The starting design is a helical minibinder of 63 residues that rests two helices and two loops against its target, the nucleoside diphosphate kinase regulator from an unclassified Brevundimonas. Every structure and verdict here comes from prediction, with no affinity measured.

Target: MSPRPKIYIGAADHDRLSRLVGDMPGAGVAGLLQQELDRAVVEPEGRPARGAPLYRWLHYVDGRSETPRRIQIVMPQDADIDAGKVSILSHVGAGLIGLAEGRTIAWTDPSGAERRLTLVRIEEPEDG

Starting design: SDEAFEKFASHFSENLARYLREAYRALRRGDERGFRETMERAARRFDDAEYAKEVLERRFGRQ

Predicted starting complex, target first:
Amino acid sequence: MSPRPKIYIGAADHDRLSRLVGDMPGAGVAGLLQQELDRAVVEPEGRPARGAPLYRWLHYVDGRSETPRRIQIVMPQDADIDAGKVSILSHVGAGLIGLAEGRTIAWTDPSGAERRLTLVRIEEPEDG
Amino acid sequence: SDEAFEKFASHFSENLARYLREAYRALRRGDERGFRETMERAARRFDDAEYAKEVLERRFGRQ
């Protein structure tokens, strides 16, 4: 069976996401996020991101769509769909966190349909 | 408990937390329709409302 692609999460992101998940009931998206955090390659601070970090503009495509969407993955208190800020506790956020450019993550949603997300680009950090 | 609910709700945006409080009150009075309708409104605006709904149903339902 094909394993899921490796994910790469910076140490600061890994730490605050682990604290968040530890405060949550561990089912659904939070359970999936815990599994991803357990298997992630944790990277030292100060290196260029190999996987999608929190609070960085990302471009991804959803399944059959060829039109990329531009979003940031944020902590739940900062979520704002109209501003493109997607909660880490959504399937999109949890699916994309730590994913490298060009990689695809797939899962089966509660209805039984396969969902696929492909990370197209991690933008360079903004000044400030 | 109310304390456990408030700790859970505090992780979300203030606007979503207001929906969660309304939904929690509906669950406490046995108003399953009110709960469902409140969370449907929340899901149109908040991408983590589905997770929050699942937790409310499992952890705080029928209390």
């Amino acid at each position: 069976m094909s394993p899921r692609p490796k994910i790469y999460i910076g140490a600061a992101d890994h730490d605050r996401l682990s604290r968040l998940v530890g405060d949550m009931p561990g089912a659904g998206v939070a359970g999936l996020l815990q599994q991803e955090l357990d298997r992630a390659v944790v990277e030292p601070e100060g290196r260029p991101a190999r996987g999608a970090p929190l609070y960085r503009w990302l471009h991804y495509v959803d399944g059959r769509s060829e039109t990329p969407r531009r979003i940031q993955i944020v902590m739940p208190q900062d979520a704002d769909i109209d501003a493109g800020k997607v909660s880490i506790l959504s399937h999109v956020g949890a699916g994309l966190i730590g994913l490298a450019e060009g990689r695809t993550i797939a899962w089966t949603d509660p209805s039984g349909a396969e969902r696929r997300l492909t990370l197209v680009r991690i933008e360079e950090p903004e000044d400030g | 408990s109310d304390e456990a609910f408030e700790k859970f709700a505090s992780h979300f945006s203030e606007n979503l937390a207001r929906y969660l409080r309304e939904a929690y009150r509906a669950l406490r009075r046995g108003d399953e329709r009110g709960f469902r309708e409140t969370m449907e409104r929340a899901a149109r605006r908040f991408d983590d409302a589905e997770y929050a709904k699942e937790v409310l149903e499992r952890r705080f339902g029928r209390q």

The binder's F8, H11, F12 and Y51 gather around target M24, while its D47 and D48 hydrogen bond to target S87 on a strand. Each step mutates the working design, the best binder so far.

## Step 1: E54Q

Q: What does E54Q, which removes a negative charge from helix 4, do?

A: It is predicted to be neutral and is not kept. E54 only grazes target A27 and G28, and glutamine grazes just the latter, while binder Y51 gains contact with target V29. This peripheral charge seems to matter little.

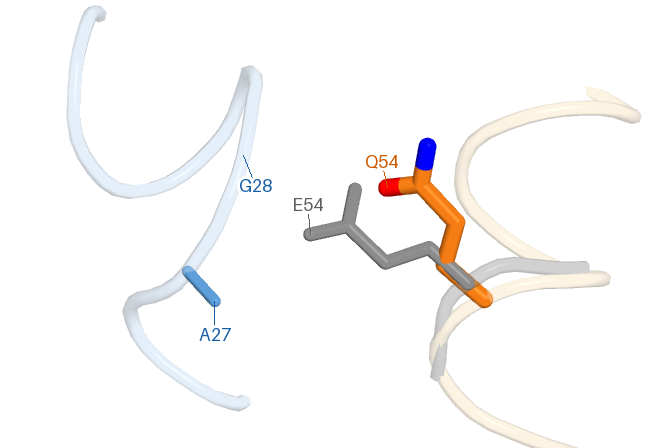
E54Q beside target A27 and G28, with the old side chain gray, the new one orange and target residues blue. These views use one predicted model apiece and draw its polar contacts as dashes; the discussion ignores those that don't recur across predictions.

## Step 2: H11K and E54Q

Q: What if H11K, in helix 1, accompanies E54Q?

A: The calculation disfavors the pair. H11 lies against target L20, D23 and M24 and hydrogen bonds to that aspartate; the variant has no reliable placement. Since E54Q alone is neutral, the likely cause is lysine failing to replace the ring.

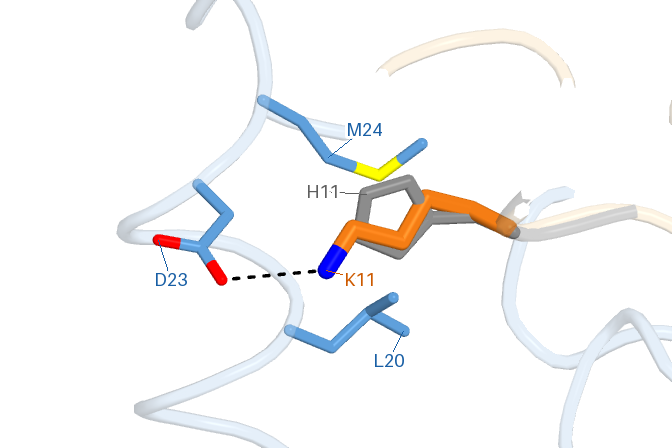
H11K with target L20, D23 and M24.

## Step 3: F12Y

Q: How does F12Y, adding a hydroxyl in the loop after helix 1, fare?

A: It is predicted to impair binding. F12 touches the nonpolar target residues M24 and L89, where a hydroxyl may lack a partner, though the variant's own contacts are uncertain.

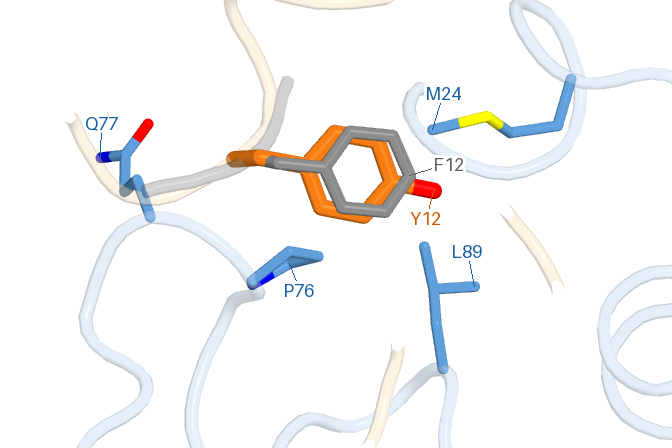
F12Y with target M24, P76, Q77 and L89.

## Step 4: F12M

Q: What about F12M, which stays nonpolar?

A: This is predicted to be harmful too. No dependable pose emerges, but flexible methionine may fill the space by target M24 and L89 less well than a flat ring.

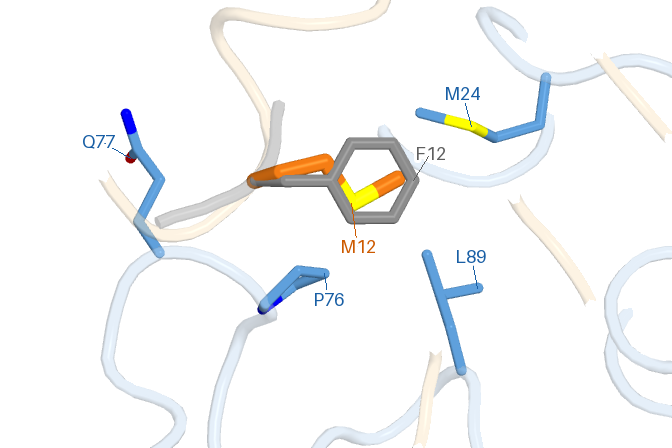
F12M beside target M24, P76, Q77 and L89.

## Step 5: D47A and D48N

Q: What happens when D47A and D48N neutralize two loop charges?

A: The pair is strongly disfavored by the calculation, which cannot place it confidently. D47 hydrogen bonds to the backbone of target S87, and D48 bonds to the same serine. Alanine's side chain cannot hydrogen bond and asparagine bonds differently, so either could be responsible.

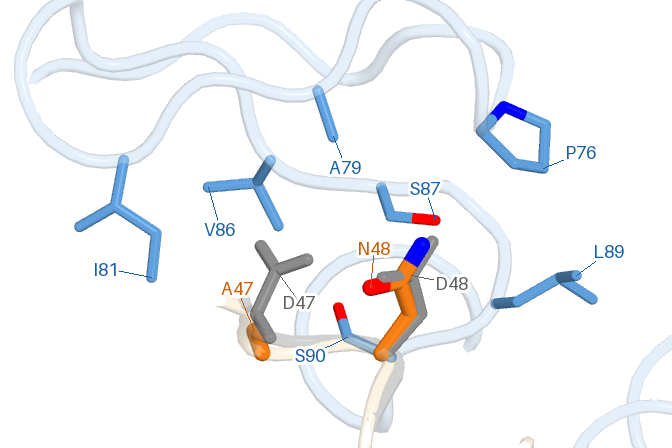
D47A and D48N, overlaid on the earlier pose, near target I81, V86, S87 and L89.

## Step 6: F12N

Q: How does a small amide perform in F12N?

A: It is predicted to be highly deleterious. The pose is unresolved, but asparagine is probably too short and polar to cover target M24 and L89 as phenylalanine does.

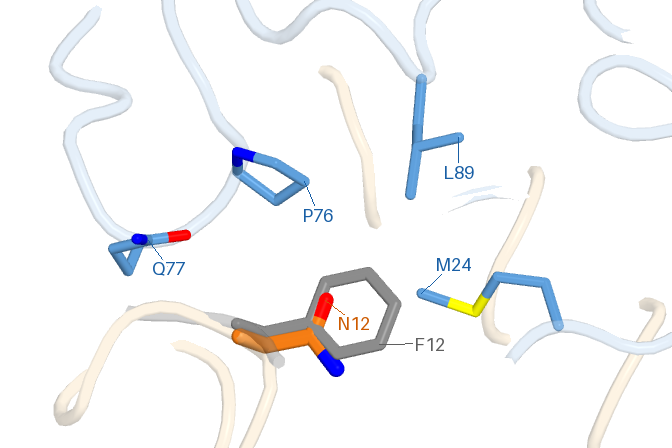
F12N, overlaid on the earlier pose, near target M24, P76, Q77 and L89.

## Step 7: H11W and Y51L

Q: What comes of enlarging one ring with H11W and removing another, in helix 4, with Y51L?

A: Predicted binding is severely impaired, leaving no trustworthy pose. Tryptophan may crowd H11's place by target L20, D23 and M24, while leucine cannot reproduce Y51's hydrogen bond to the backbone of target P25. Their effects cannot be separated.

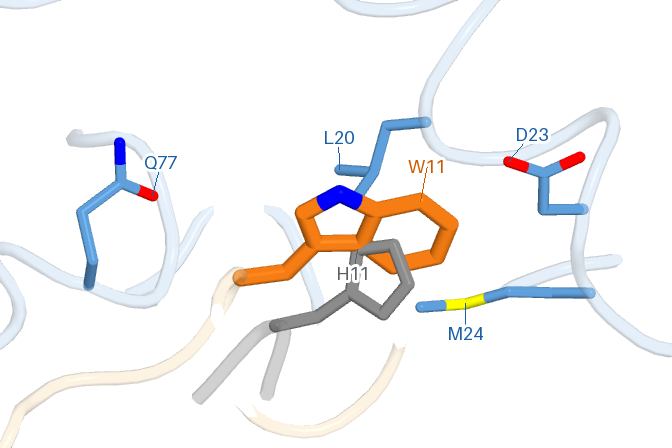
H11W with target L20, D23, M24 and Q77.

## Step 8: Y51K

Q: How does Y51K, a charged chain in place of a ring, fare?

A: The calculation strongly disfavors it. Y51 combines its hydrogen bond with packing against target M24, A30 and L89. Lysine's position is uncertain, but its charge probably suits this greasy patch poorly.

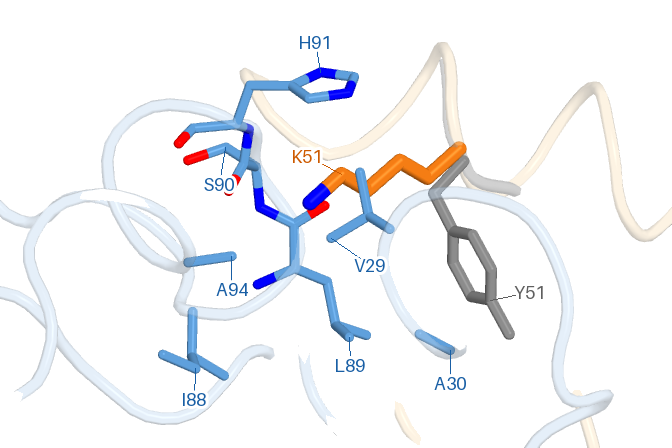
Y51K, overlaid on the earlier pose, near target V29, A30 and L89.

## Step 9: F12R

Q: What does a positive charge do in F12R?

A: It is predicted to be very harmful. The model offers no firm pose, though burying arginine against target M24 and L89 would plausibly be costly. All four replacements suggest a preference for a plain aromatic ring.

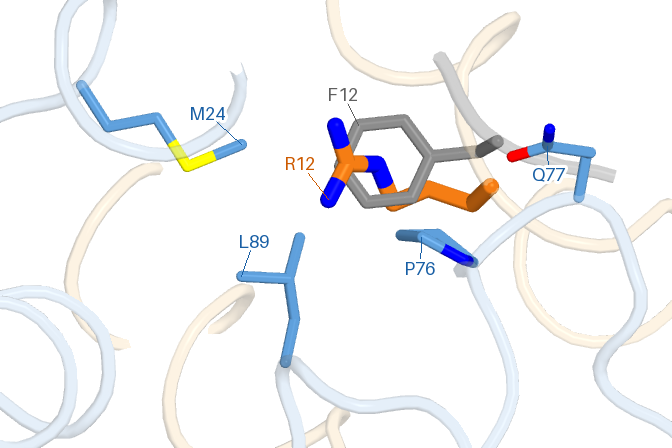
F12R among target M24, P76, Q77 and L89.

## Step 10: F46L and E54R

Q: What follows from the loop mutation F46L plus the charge reversal E54R?

A: Together they are predicted to impair binding greatly. F46 merely brushes target I81, and E54 skims target A27 and G28. These light contacts do not explain the result, and the variant's are unknown.

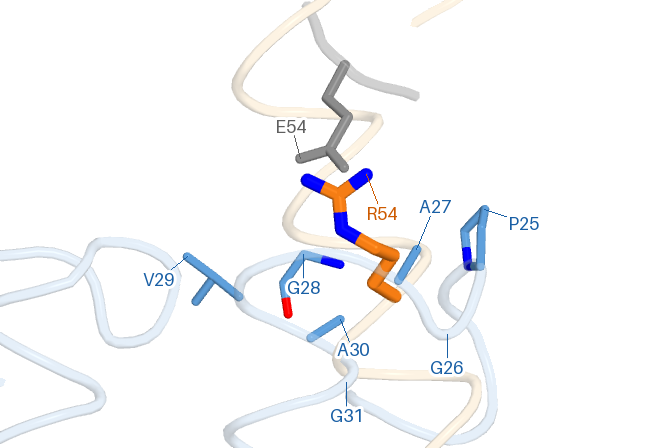
E54R, overlaid on the earlier pose, along target P25 to G31.

## Step 11: F46Q and V55Q

Q: How do two glutamines, F46Q in the loop and V55Q in helix 4, perform?

A: They are predicted to be deleterious, with no settled pose. V55 rests on target P25 and F46 lightly meets target I81, so added polarity could weaken either nonpolar contact.

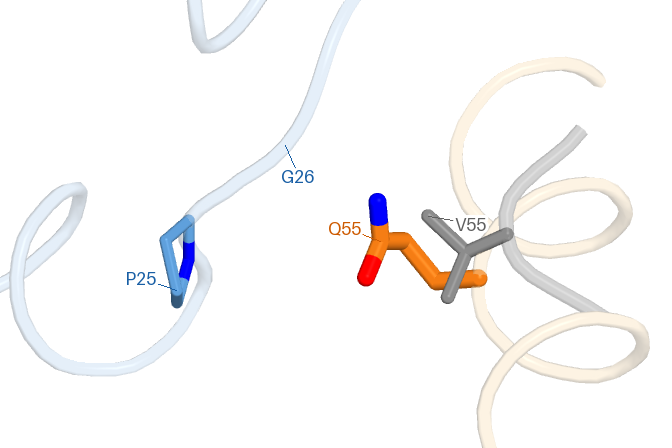
V55Q beside target P25 and G26.

## Step 12: D47S

Q: What does D47S, a smaller, uncharged loop residue, do?

A: It is predicted to improve binding and joins the working design. Serine keeps the hydrogen bond to the backbone of target S87 and the packing against target I81 and V86, giving up target S90.

Elsewhere, binder R45 gains a backbone-to-backbone hydrogen bond with target I81, binder F46 meets target A79, and binder F12 trades target M24 for P76. The smaller side chain may let the loop settle closer.

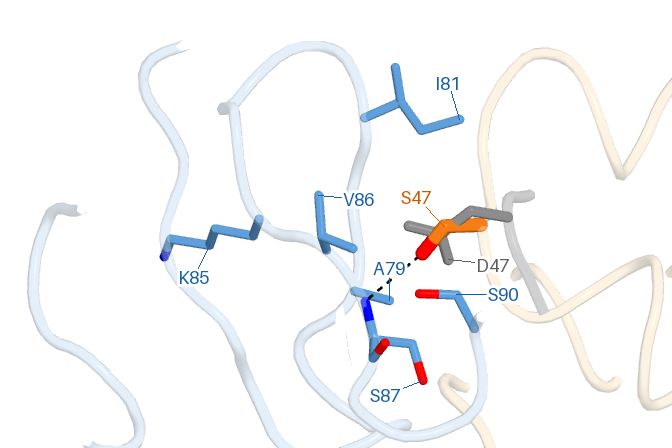
D47S with target A79, I81, V86, S87 and S90.

## Step 13: R45K and D48H

Q: With S47 in place, how do R45K in helix 3 and D48H in the adjoining loop fare?

A: The calculation heavily disfavors them and finds no clear pose. R45 forms a salt bridge with target D80, which lysine could in principle keep. Histidine may fit poorly where D48 meets target S87 and L89, but neither mutation is tested alone.

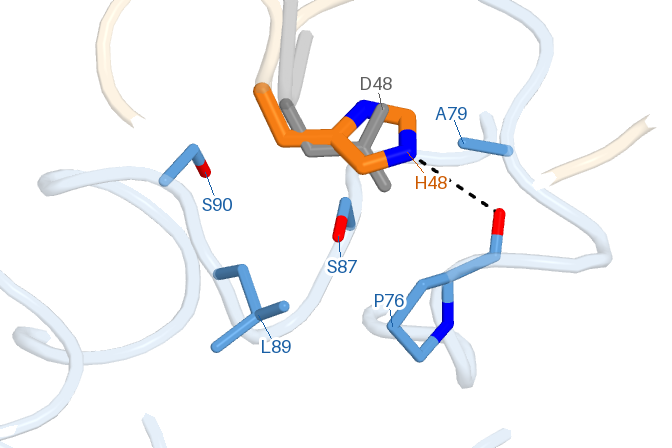
D48H with target P76, S87 and L89.

## Step 14: R45Y and S47K

Q: What if R45Y and S47K move a positive charge into the loop?

A: The move is predicted to be very harmful. Tyrosine cannot form the salt bridge to target D80, and lysine may be too long for serine's place by target V86 and S87. Without a reliable pose, both explanations remain tentative.

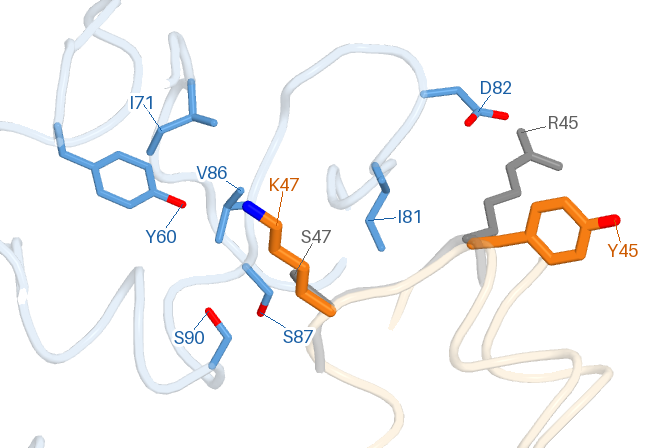
S47K and R45Y, overlaid on the earlier pose, near target I81, D82, V86 and S87.

## Step 15: D48S and Y51F

Q: What results from trimming two side chains with D48S and Y51F?

A: Binding is predicted to be sharply impaired, and the placement becomes doubtful. Phenylalanine lacks the hydroxyl to bond with the backbone of target P25, and serine may not reach target S87 as D48 does. Either loss could matter.

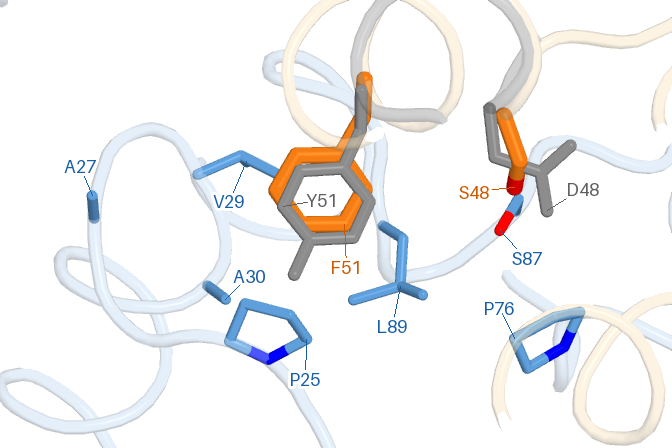
Y51F and D48S, overlaid on the earlier pose, near target P25, A30, S87 and L89.

## Step 16: F8W

Q: How does F8W, a larger ring in helix 1, perform?

A: It is predicted to be highly deleterious. F8 sits against target M24 and P25, perhaps too snugly to admit tryptophan, although no convincing pose confirms a clash.

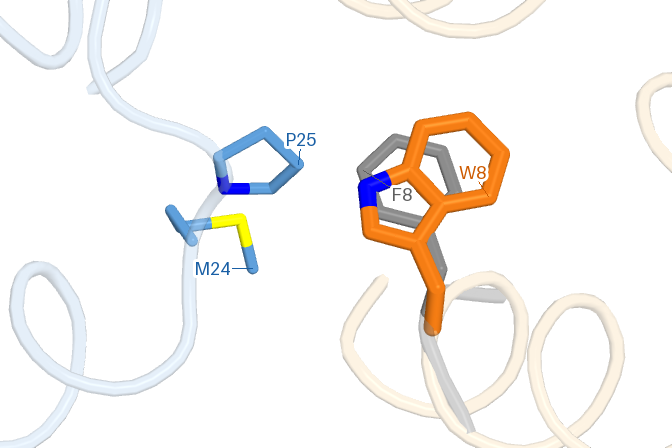
F8W, overlaid on the earlier pose, beside target M24 and P25.

## Step 17: L16E and R58M

Q: What do L16E in helix 2 and R58M in helix 4 do together?

A: They are predicted to be beneficial, and both are kept. L16 has no consistent target contact, whereas E16 grazes target P76. R58 only brushes target A27, whereas M58 packs against it, plausibly a better nonpolar match.

Binder H11 regains a backbone hydrogen bond with target Q77 seen in the starting design, and binder F12 leaves target L89. Neither mutation can take sole credit.

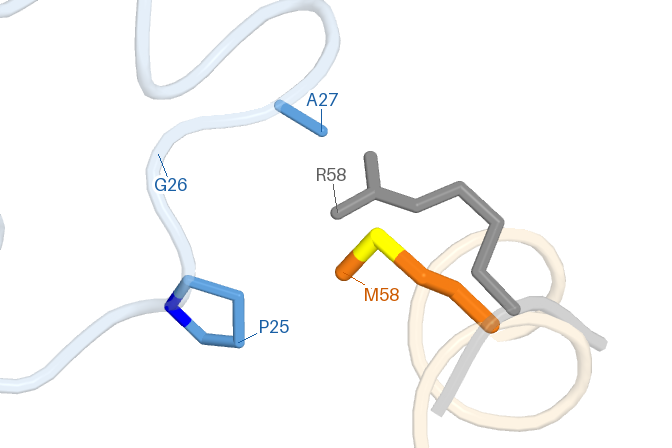
R58M with target P25, G26 and A27.

## What this target wants

The best design carries L16E, D47S and R58M. The calculation strongly favors it over the start and models its interface confidently.

Final design: SDEAFEKFASHFSENEARYLREAYRALRRGDERGFRETMERAARRFSDAEYAKEVLEMRFGRQ

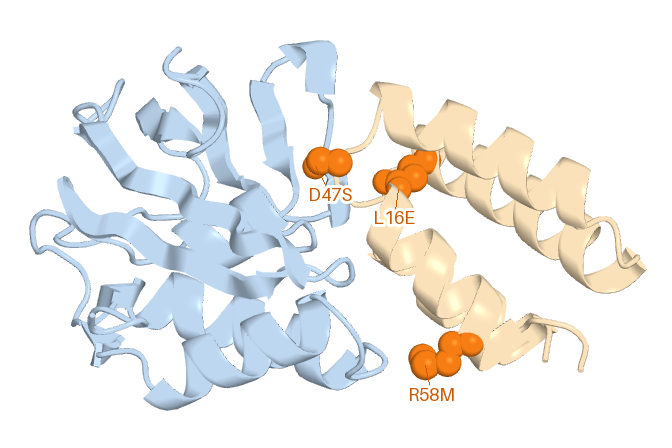
The final complex, with the target pale blue, the binder pale orange and side chains that differ from the start as orange spheres.

The predictions favor a binder that surrounds target M24 with rings: phenylalanine at 8, histidine at 11 and tyrosine at 51, the last also hydrogen bonding to the backbone of target P25. Phenylalanine is preferred at 12, where it ends up against target P76. Around these rings, nonpolar V55 and M58 cover target P25 and A27, and binder K7 forms a salt bridge with target D23.

At target S87, the predictions favor compact hydrogen bonding side chains, serine at 47 and aspartate at 48, with the nearby backbone of binder R45 bonding to target I81. Binder position 54 accepts glutamate or glutamine.

The calculation argues against enlarging F8, putting lysine at 51 or probably at 11, and replacing F12 with tyrosine, methionine or especially asparagine or arginine. The mutations tried at 45, 46, 48 and 55 are also disfavored, but they appear only in pairs, so their individual costs remain uncertain.